The starting design is an antibody Fv modelled against a SWIM-type domain-containing protein from a Thermoprotei archaeon, possibly just one domain of it. All structures and binding effects described here are computed, not measured.

Target: MCNLDKAFQKFEECMIKKGKSLSFIKRCRKRLRDVVKVKENMWIVKGRPSLGDWYSAYIVVYIEEKKRYMCSCQSPERAFSGKRRKELCSHVGAVILYNMVHRNEHAY

Starting design: VH: QVQLVQSGAEVKKPGSSVKVSCKASGGIFNNYNFGWVRQAPGQGLEWMGVIIPMFRATDYPQRFQGRVTITADESTATAYMELRSLRSDDTAVYYCARWLTPMRPGEYHFYWGQGTLVTVSS VL: DIQMTQSPSSLSASVGDRVTITCRASDMVGSSLNWYQHKPGEAPKLLIYSASNLQTGVPSRFSGSGSGTDFTLTINNLQPEDFATYYCQQHLLVTISFGGGTKVEIK

Predicted complex (target, then binder):
């Protein structure tokens, strides 16, 4: 636990460069304790109604061949309401932050 | 109206493999996780693993890692479980189950298939 | 993998009895614990979800308690249809394990 603030600062800088708002960054920080690592490249993010979550749990995966994260709230097959996939939701943001805190840093 | 219909009973020899199918009706296939549970005679329920068809991602308990493969085919709305290197103690009823990939509060139960008896004997 | 230890493995009881079944997790599961009833020839039936919540359609004589690692299923006023095997299950979306089961038999 050398420096938790260092991980948060790095995350904030990365997200701002990606065009994410401070509000988005704050939501990701609030979700950090809700992230559960299942195995390499797979996490569960517990849902929070106070952050707008309809579901009680979300699955986040990292797809090695595509070099990107996906979340069950963003269906690759349009299974959810037919809305197209969103890049980088706050569930994924929370997983990225979780990985920075636990020194499991990989490409984003 | 949700139904999971599994393939019929099988008799297998030790060292062979078995592939049980689980055809789902009702709902959008990729909105669900599919899991497999078995029960040997006189034994309890044993978790075998899950597939998340939305991501083509799987997770298996360590005792089955390397021996089980769970797959899914959206075009036929069917999940599969293959168990390799069969032993006599793999004789059991094998159940598929499904539940929503993102879960709503209060939706924690499996919807179960009817079960498939697999008998492993010489 | 989280191991779930149930006790007792079996018990004998009479109609009208109060029975108590315990489940211990090898690691913290919070309240992500369900109780199932299983009868031969039928699919398992969910009784209790999230440690203490009664599933719709399940009689109120069933109750669950506990959090963290230690959990209890209680059946008050045991009925003829309650003779079955009962399982605890840890269930957080795709993280799943079952206890060894408790068979409740007629005395």

Residues are numbered sequentially along each chain. Heavy-chain F55, in CDR-H2, lies against target I59, V61, M70, C71 and S72, while nearby I52 touches target M42 and I59. CDR-H3 runs along the target loop containing Y55 and S56. In CDR-L3, light-chain L92, L93 and V94 cover strand residues including target V36, V38 and I44.

## Candidate 1

What does light-chain I96->V do? Predicted binding is essentially unchanged, so the starting design remains the running best. Neither side chain holds a steady target contact at this CDR-L3 position, which may explain the tolerance.

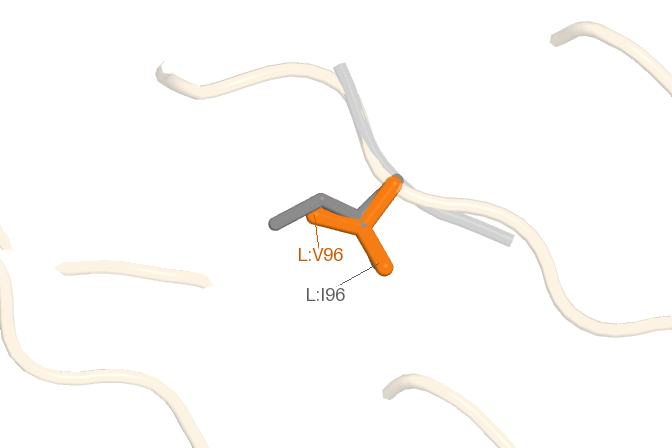
Light-chain I96->V has no target residue near enough to draw; close-ups show old side chains in gray, new ones in orange and target residues in blue. Dashes in these pictures mark polar contacts in a single prediction; the discussion ignores those that don't recur across predictions.

## Candidate 2

How does light-chain S32->F, in CDR-L1, fare? It is predicted to weaken binding and is dropped. Neither residue steadily touches the target, yet light-chain L92 loses target I44 and K46, and heavy-chain I52 loses target I59. The bulky ring may displace neighboring loops.

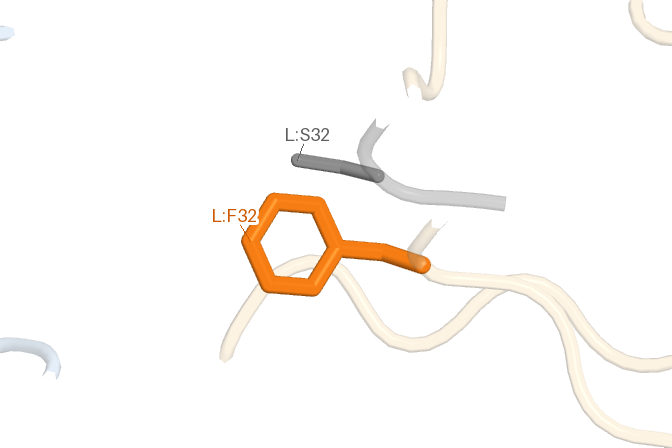
Light-chain S32->F, with no target residue close enough to show.

## Candidate 3

What follows from heavy-chain F55->A? The predicted effect is strongly negative, and the mutation is rejected. No reliable bound arrangement emerges. A methyl group presumably cannot replace the ring across the largely hydrophobic patch around target I59, V61 and M70.

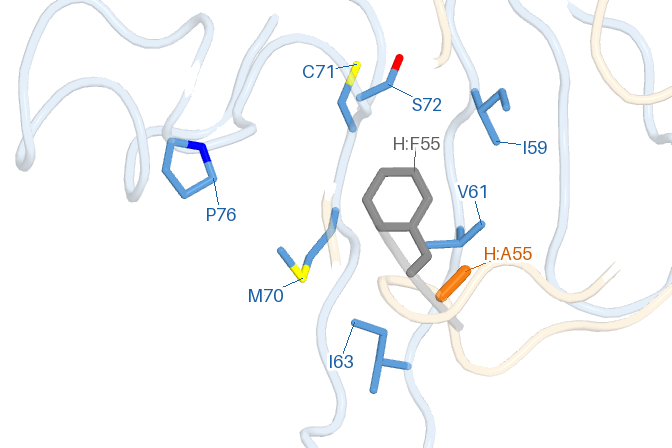
Heavy-chain F55->A beside target I59, V61, M70, C71 and S72.

## Candidate 4

What about heavy-chain M103->L with light-chain L92->T? The pair is expected to reduce affinity and is discarded. In CDR-H3, M103 hydrogen-bonds through its backbone to target S56, whereas leucine only grazes that loop. The smaller, more polar threonine gives up L92's packing against target V36 and K46 and scarcely reaches I44. Either loss could be responsible.

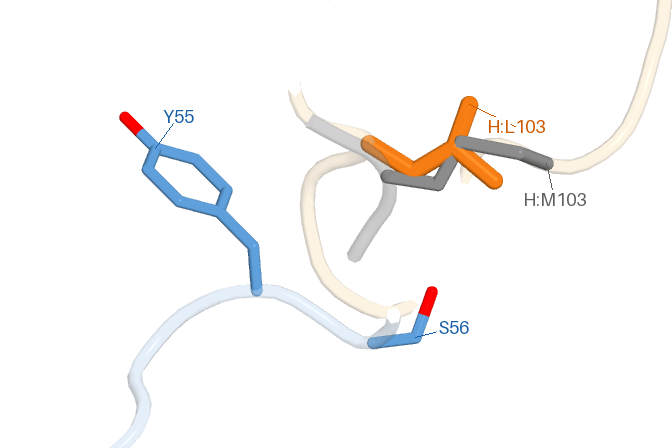
Heavy-chain M103->L near target Y55 and S56.

## Candidate 5

How do heavy-chain N30->G and F55->Y perform together? They are predicted to impair binding severely, and neither is kept. N30, in CDR-H1, had only brushed target E77, while F55 was extensively packed. An added hydroxyl may suit that patch poorly, but the docking is too uncertain to separate the mutations.

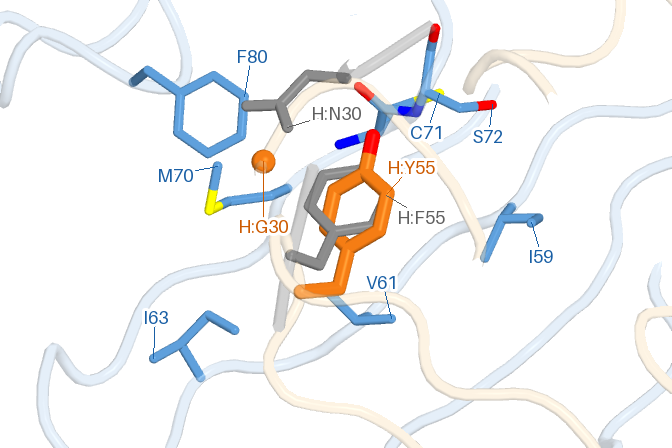
Heavy-chain F55->Y and N30->G, with target I59, V61, M70 and S72.

## Candidate 6

What happens with heavy-chain N30->R and M103->Q plus light-chain G30->D? This combination is predicted to strengthen binding and becomes the running best.

Light-chain D30, in CDR-L1, forms a salt bridge with target K46 where glycine had no steady contact. Heavy-chain Q103 keeps the backbone bonds to target S56 and adds backbone pairing and packing with A57, while R30 finds no lasting partner. Elsewhere, heavy-chain R104 pairs with target E77. Better charge matching is a plausible cause, though no single mutation can be credited.

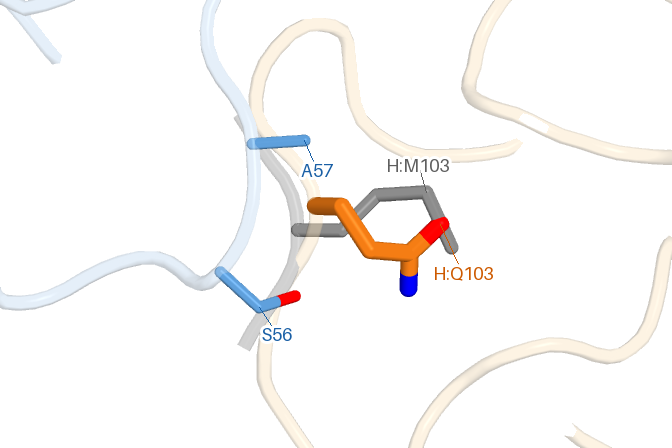
Heavy-chain M103->Q alongside target S56 and A57.

## Candidate 7

Where do heavy-chain F55->N and light-chain D30->E lead? The predicted effect is sharply negative, so both are dropped. The ring's packing and the salt bridge to target K46 are both at stake, but without a dependable model of the complex, glutamate's ability to keep that bridge is unknown.

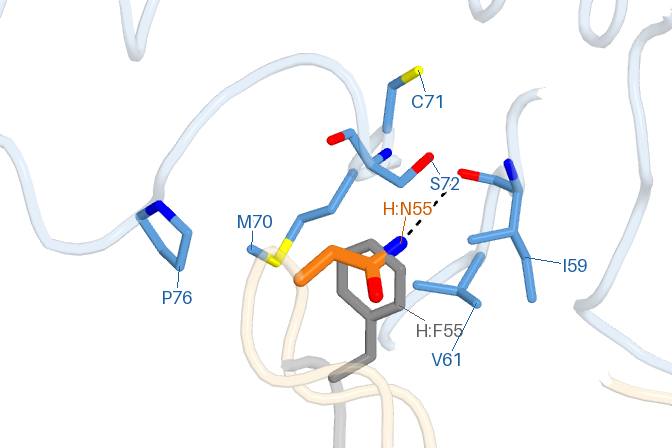
Heavy-chain F55->N near target I59, V61, M70 and S72.

## Candidate 8

And heavy-chain F55->N alone? It is expected to reduce affinity greatly and is rejected. Again no trustworthy binding position appears, so this mutation suffices to explain the previous result. A small polar amide seems a poor partner for target I59, V61 and M70.

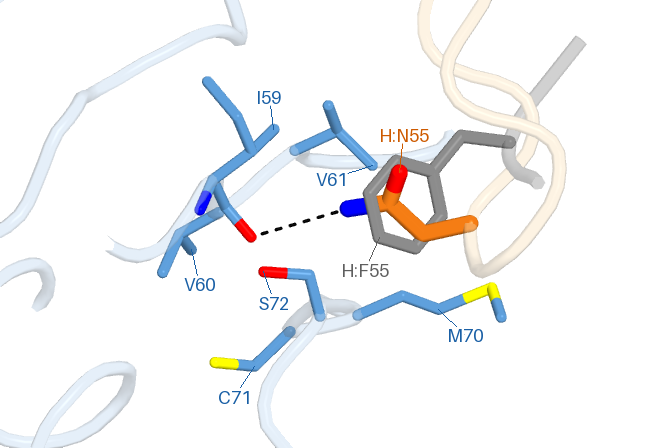
Heavy-chain F55->N with target I59, V61, M70, C71 and S72.

## Candidate 9

What is the effect of heavy-chain P102->N, in CDR-H3? It is predicted to improve binding and joins the running best. Asparagine retains proline's packing against target Y55 and S72 and adds hydrogen bonds to S72, including its backbone. Heavy-chain R104 gains contact with target W54, while Q103 lets go of target A57. The benefit could come from the new bonds or from relieving proline's constraint on the loop.

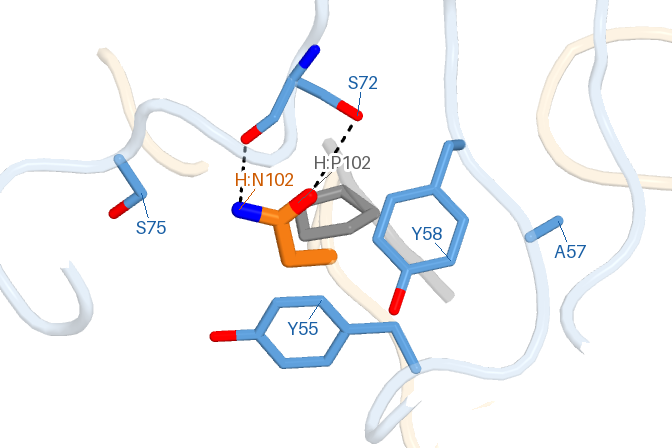
Heavy-chain P102->N among target Y55, A57, S72 and S75.

## Candidate 10

What changes with heavy-chain N102->M? Little difference in affinity is expected, and asparagine stays. Methionine still rests against target Y55 and S72 but loses the hydrogen bonds. Those bonds therefore seem dispensable when a flexible side chain fills the space.

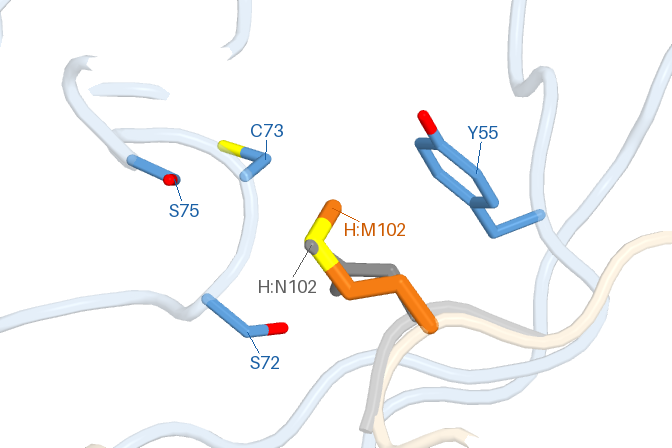
Heavy-chain N102->M beside target Y55 and S72.

## Candidate 11

How does heavy-chain N102->S combine with heavy-chain Y108->F? Together they are predicted to weaken binding and are set aside. The shorter serine keeps contact with target Y55 and a bond to the S72 backbone, but stops packing against S72. In CDR-H3, Y108 had come to rest on target S56, and without its hydroxyl that contact disappears. Light-chain L93 also loses target A57 and I59. Either mutation may contribute.

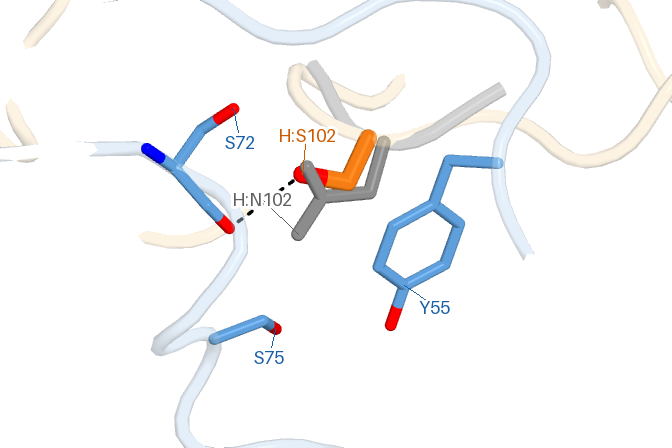
Heavy-chain N102->S near target Y55, S72 and S75.

## Candidate 12

What comes of heavy-chain N31->R, T58->V and T101->P? The trio is predicted to impair binding markedly and is not adopted. In CDR-H1, arginine replaces N31's hydrogen bond to target E77 with a salt bridge and also touches P76. In CDR-H2, V58 preserves the backbone bond to target K39. In CDR-H3, P101 largely loses threonine's packing on target I59. Proline may distort the loop, but these contacts do not clearly explain so large a drop.

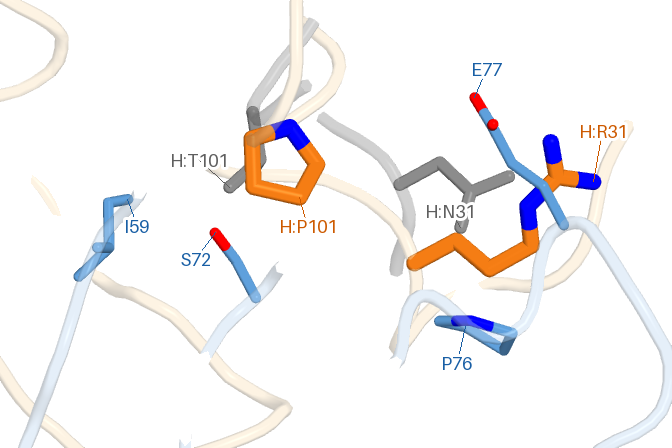
Heavy-chain N31->R and T101->P, with target I59, S72, P76 and E77.

## Candidate 13

What do heavy-chain N33->L, T101->V and F110->T produce? The predicted effect is roughly neutral, leaving the running best unchanged. L33, in CDR-H1, settles against target I59, which asparagine hardly reached, while V101 loosens its hold there. Position 110, in CDR-H3, has no steady contact either way, and heavy-chain N102 loses target S72. Gains and losses may cancel.

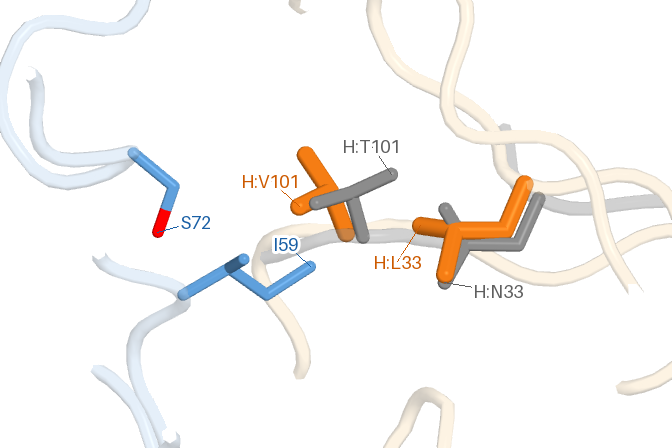
Heavy-chain T101->V and N33->L near target I59 and S72.

## Candidate 14

How do heavy-chain L100->K and N102->R fare? They are expected to enhance affinity, and both enter the running best. R102 keeps the packing on target Y55 and S72 and the bond to the S72 backbone. It gives up asparagine's other S72 bond, but its long, positive side chain forms a salt bridge with target E77. Heavy-chain R104 gains a bond to the target W54 backbone. Position 100, also in CDR-H3, has no steady contact before or after, so arginine is the likelier contributor, though it is not tested alone.

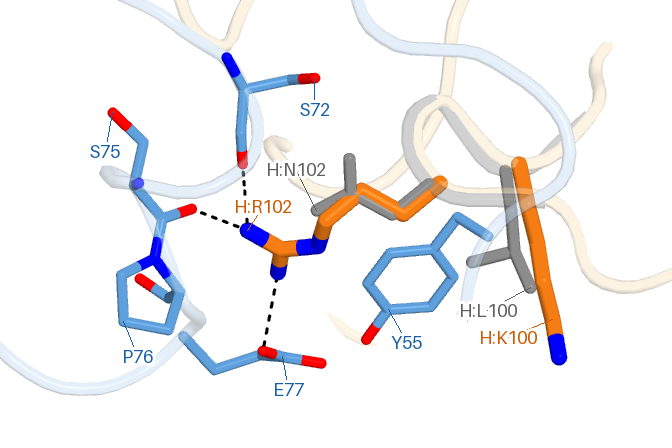
Heavy-chain N102->R and L100->K, with target Y55, S72 and E77.

## Candidate 15

What does heavy-chain N31->V do? Its predicted effect is negative, so asparagine is retained. Valine's nonpolar side chain cannot reproduce the hydrogen bond to target E77, and heavy-chain R102 also loses its bond to the target S72 backbone. This acidic site appears to prefer a polar neighbor.

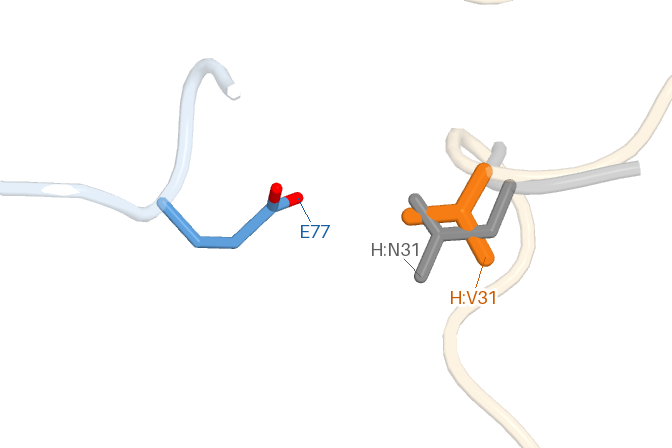
Heavy-chain N31->V next to target E77.

## Candidate 16

What results from heavy-chain F55->Y with heavy-chain T58->I? The pair is predicted to weaken binding substantially and is discarded. Tyrosine keeps most of the ring's packing and bonds to the target S72 backbone, but loses C71. I58 maintains the backbone bond to target K39. Heavy-chain M54 loses target S72, and light-chain L93 loses target Y58. The hydroxyl may shift the fit, although the loss of threonine could also matter.

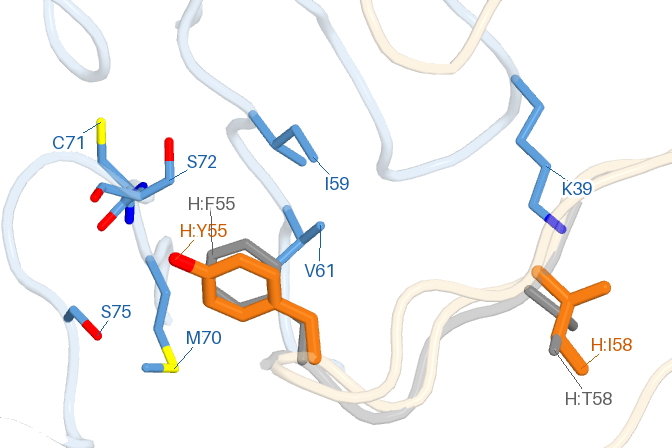
Heavy-chain F55->Y and T58->I, with target K39, I59, V61, M70 and S72.

## What the predictions favor

Candidate 14 is the overall best, with a confidently modelled interface and much stronger predicted binding than the start. It carries heavy-chain N30->R, L100->K, P102->R and M103->Q, plus light-chain G30->D.

Final design: VH: QVQLVQSGAEVKKPGSSVKVSCKASGGIFRNYNFGWVRQAPGQGLEWMGVIIPMFRATDYPQRFQGRVTITADESTATAYMELRSLRSDDTAVYYCARWKTRQRPGEYHFYWGQGTLVTVSS VL: DIQMTQSPSSLSASVGDRVTITCRASDMVDSSLNWYQHKPGEAPKLLIYSASNLQTGVPSRFSGSGSGTDFTLTINNLQPEDFATYYCQQHLLVTISFGGGTKVEIK

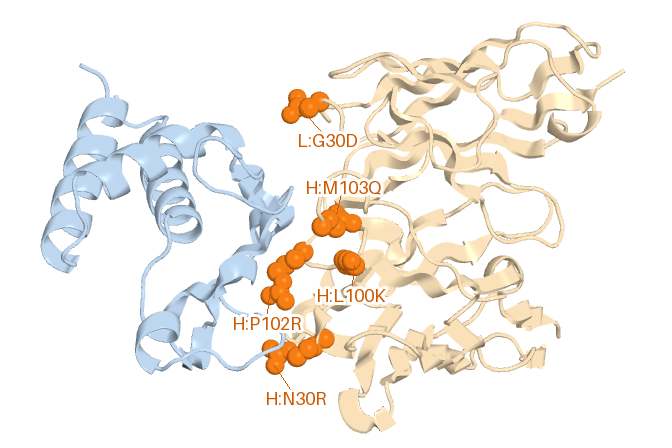
The whole final complex, with the target pale blue, the binder pale orange and side chains that differ from the start as orange spheres.

The predictions favor a hydrophobic center: phenylalanine at heavy-chain 55 against target I59, V61 and M70, with aliphatic side chains at light-chain 92 to 94 over target V36, V38, I44 and I59. Around it they favor complementary polar groups, with light-chain D30 facing target K46, and heavy-chain N31 and R102 facing target E77. CDR-H3 does well with a side chain at 102 long enough to pack on target Y55 and S72, backbone bonding from 103 to target S56, and tyrosine at 108.

The predictions argue against shrinking heavy-chain F55 or making it polar, against valine at heavy-chain 31, and against a bulky ring at light-chain 32. Heavy-chain F55->Y, T101->P and hydrophobic replacements of T58 also warrant caution, though each appears only alongside other mutations.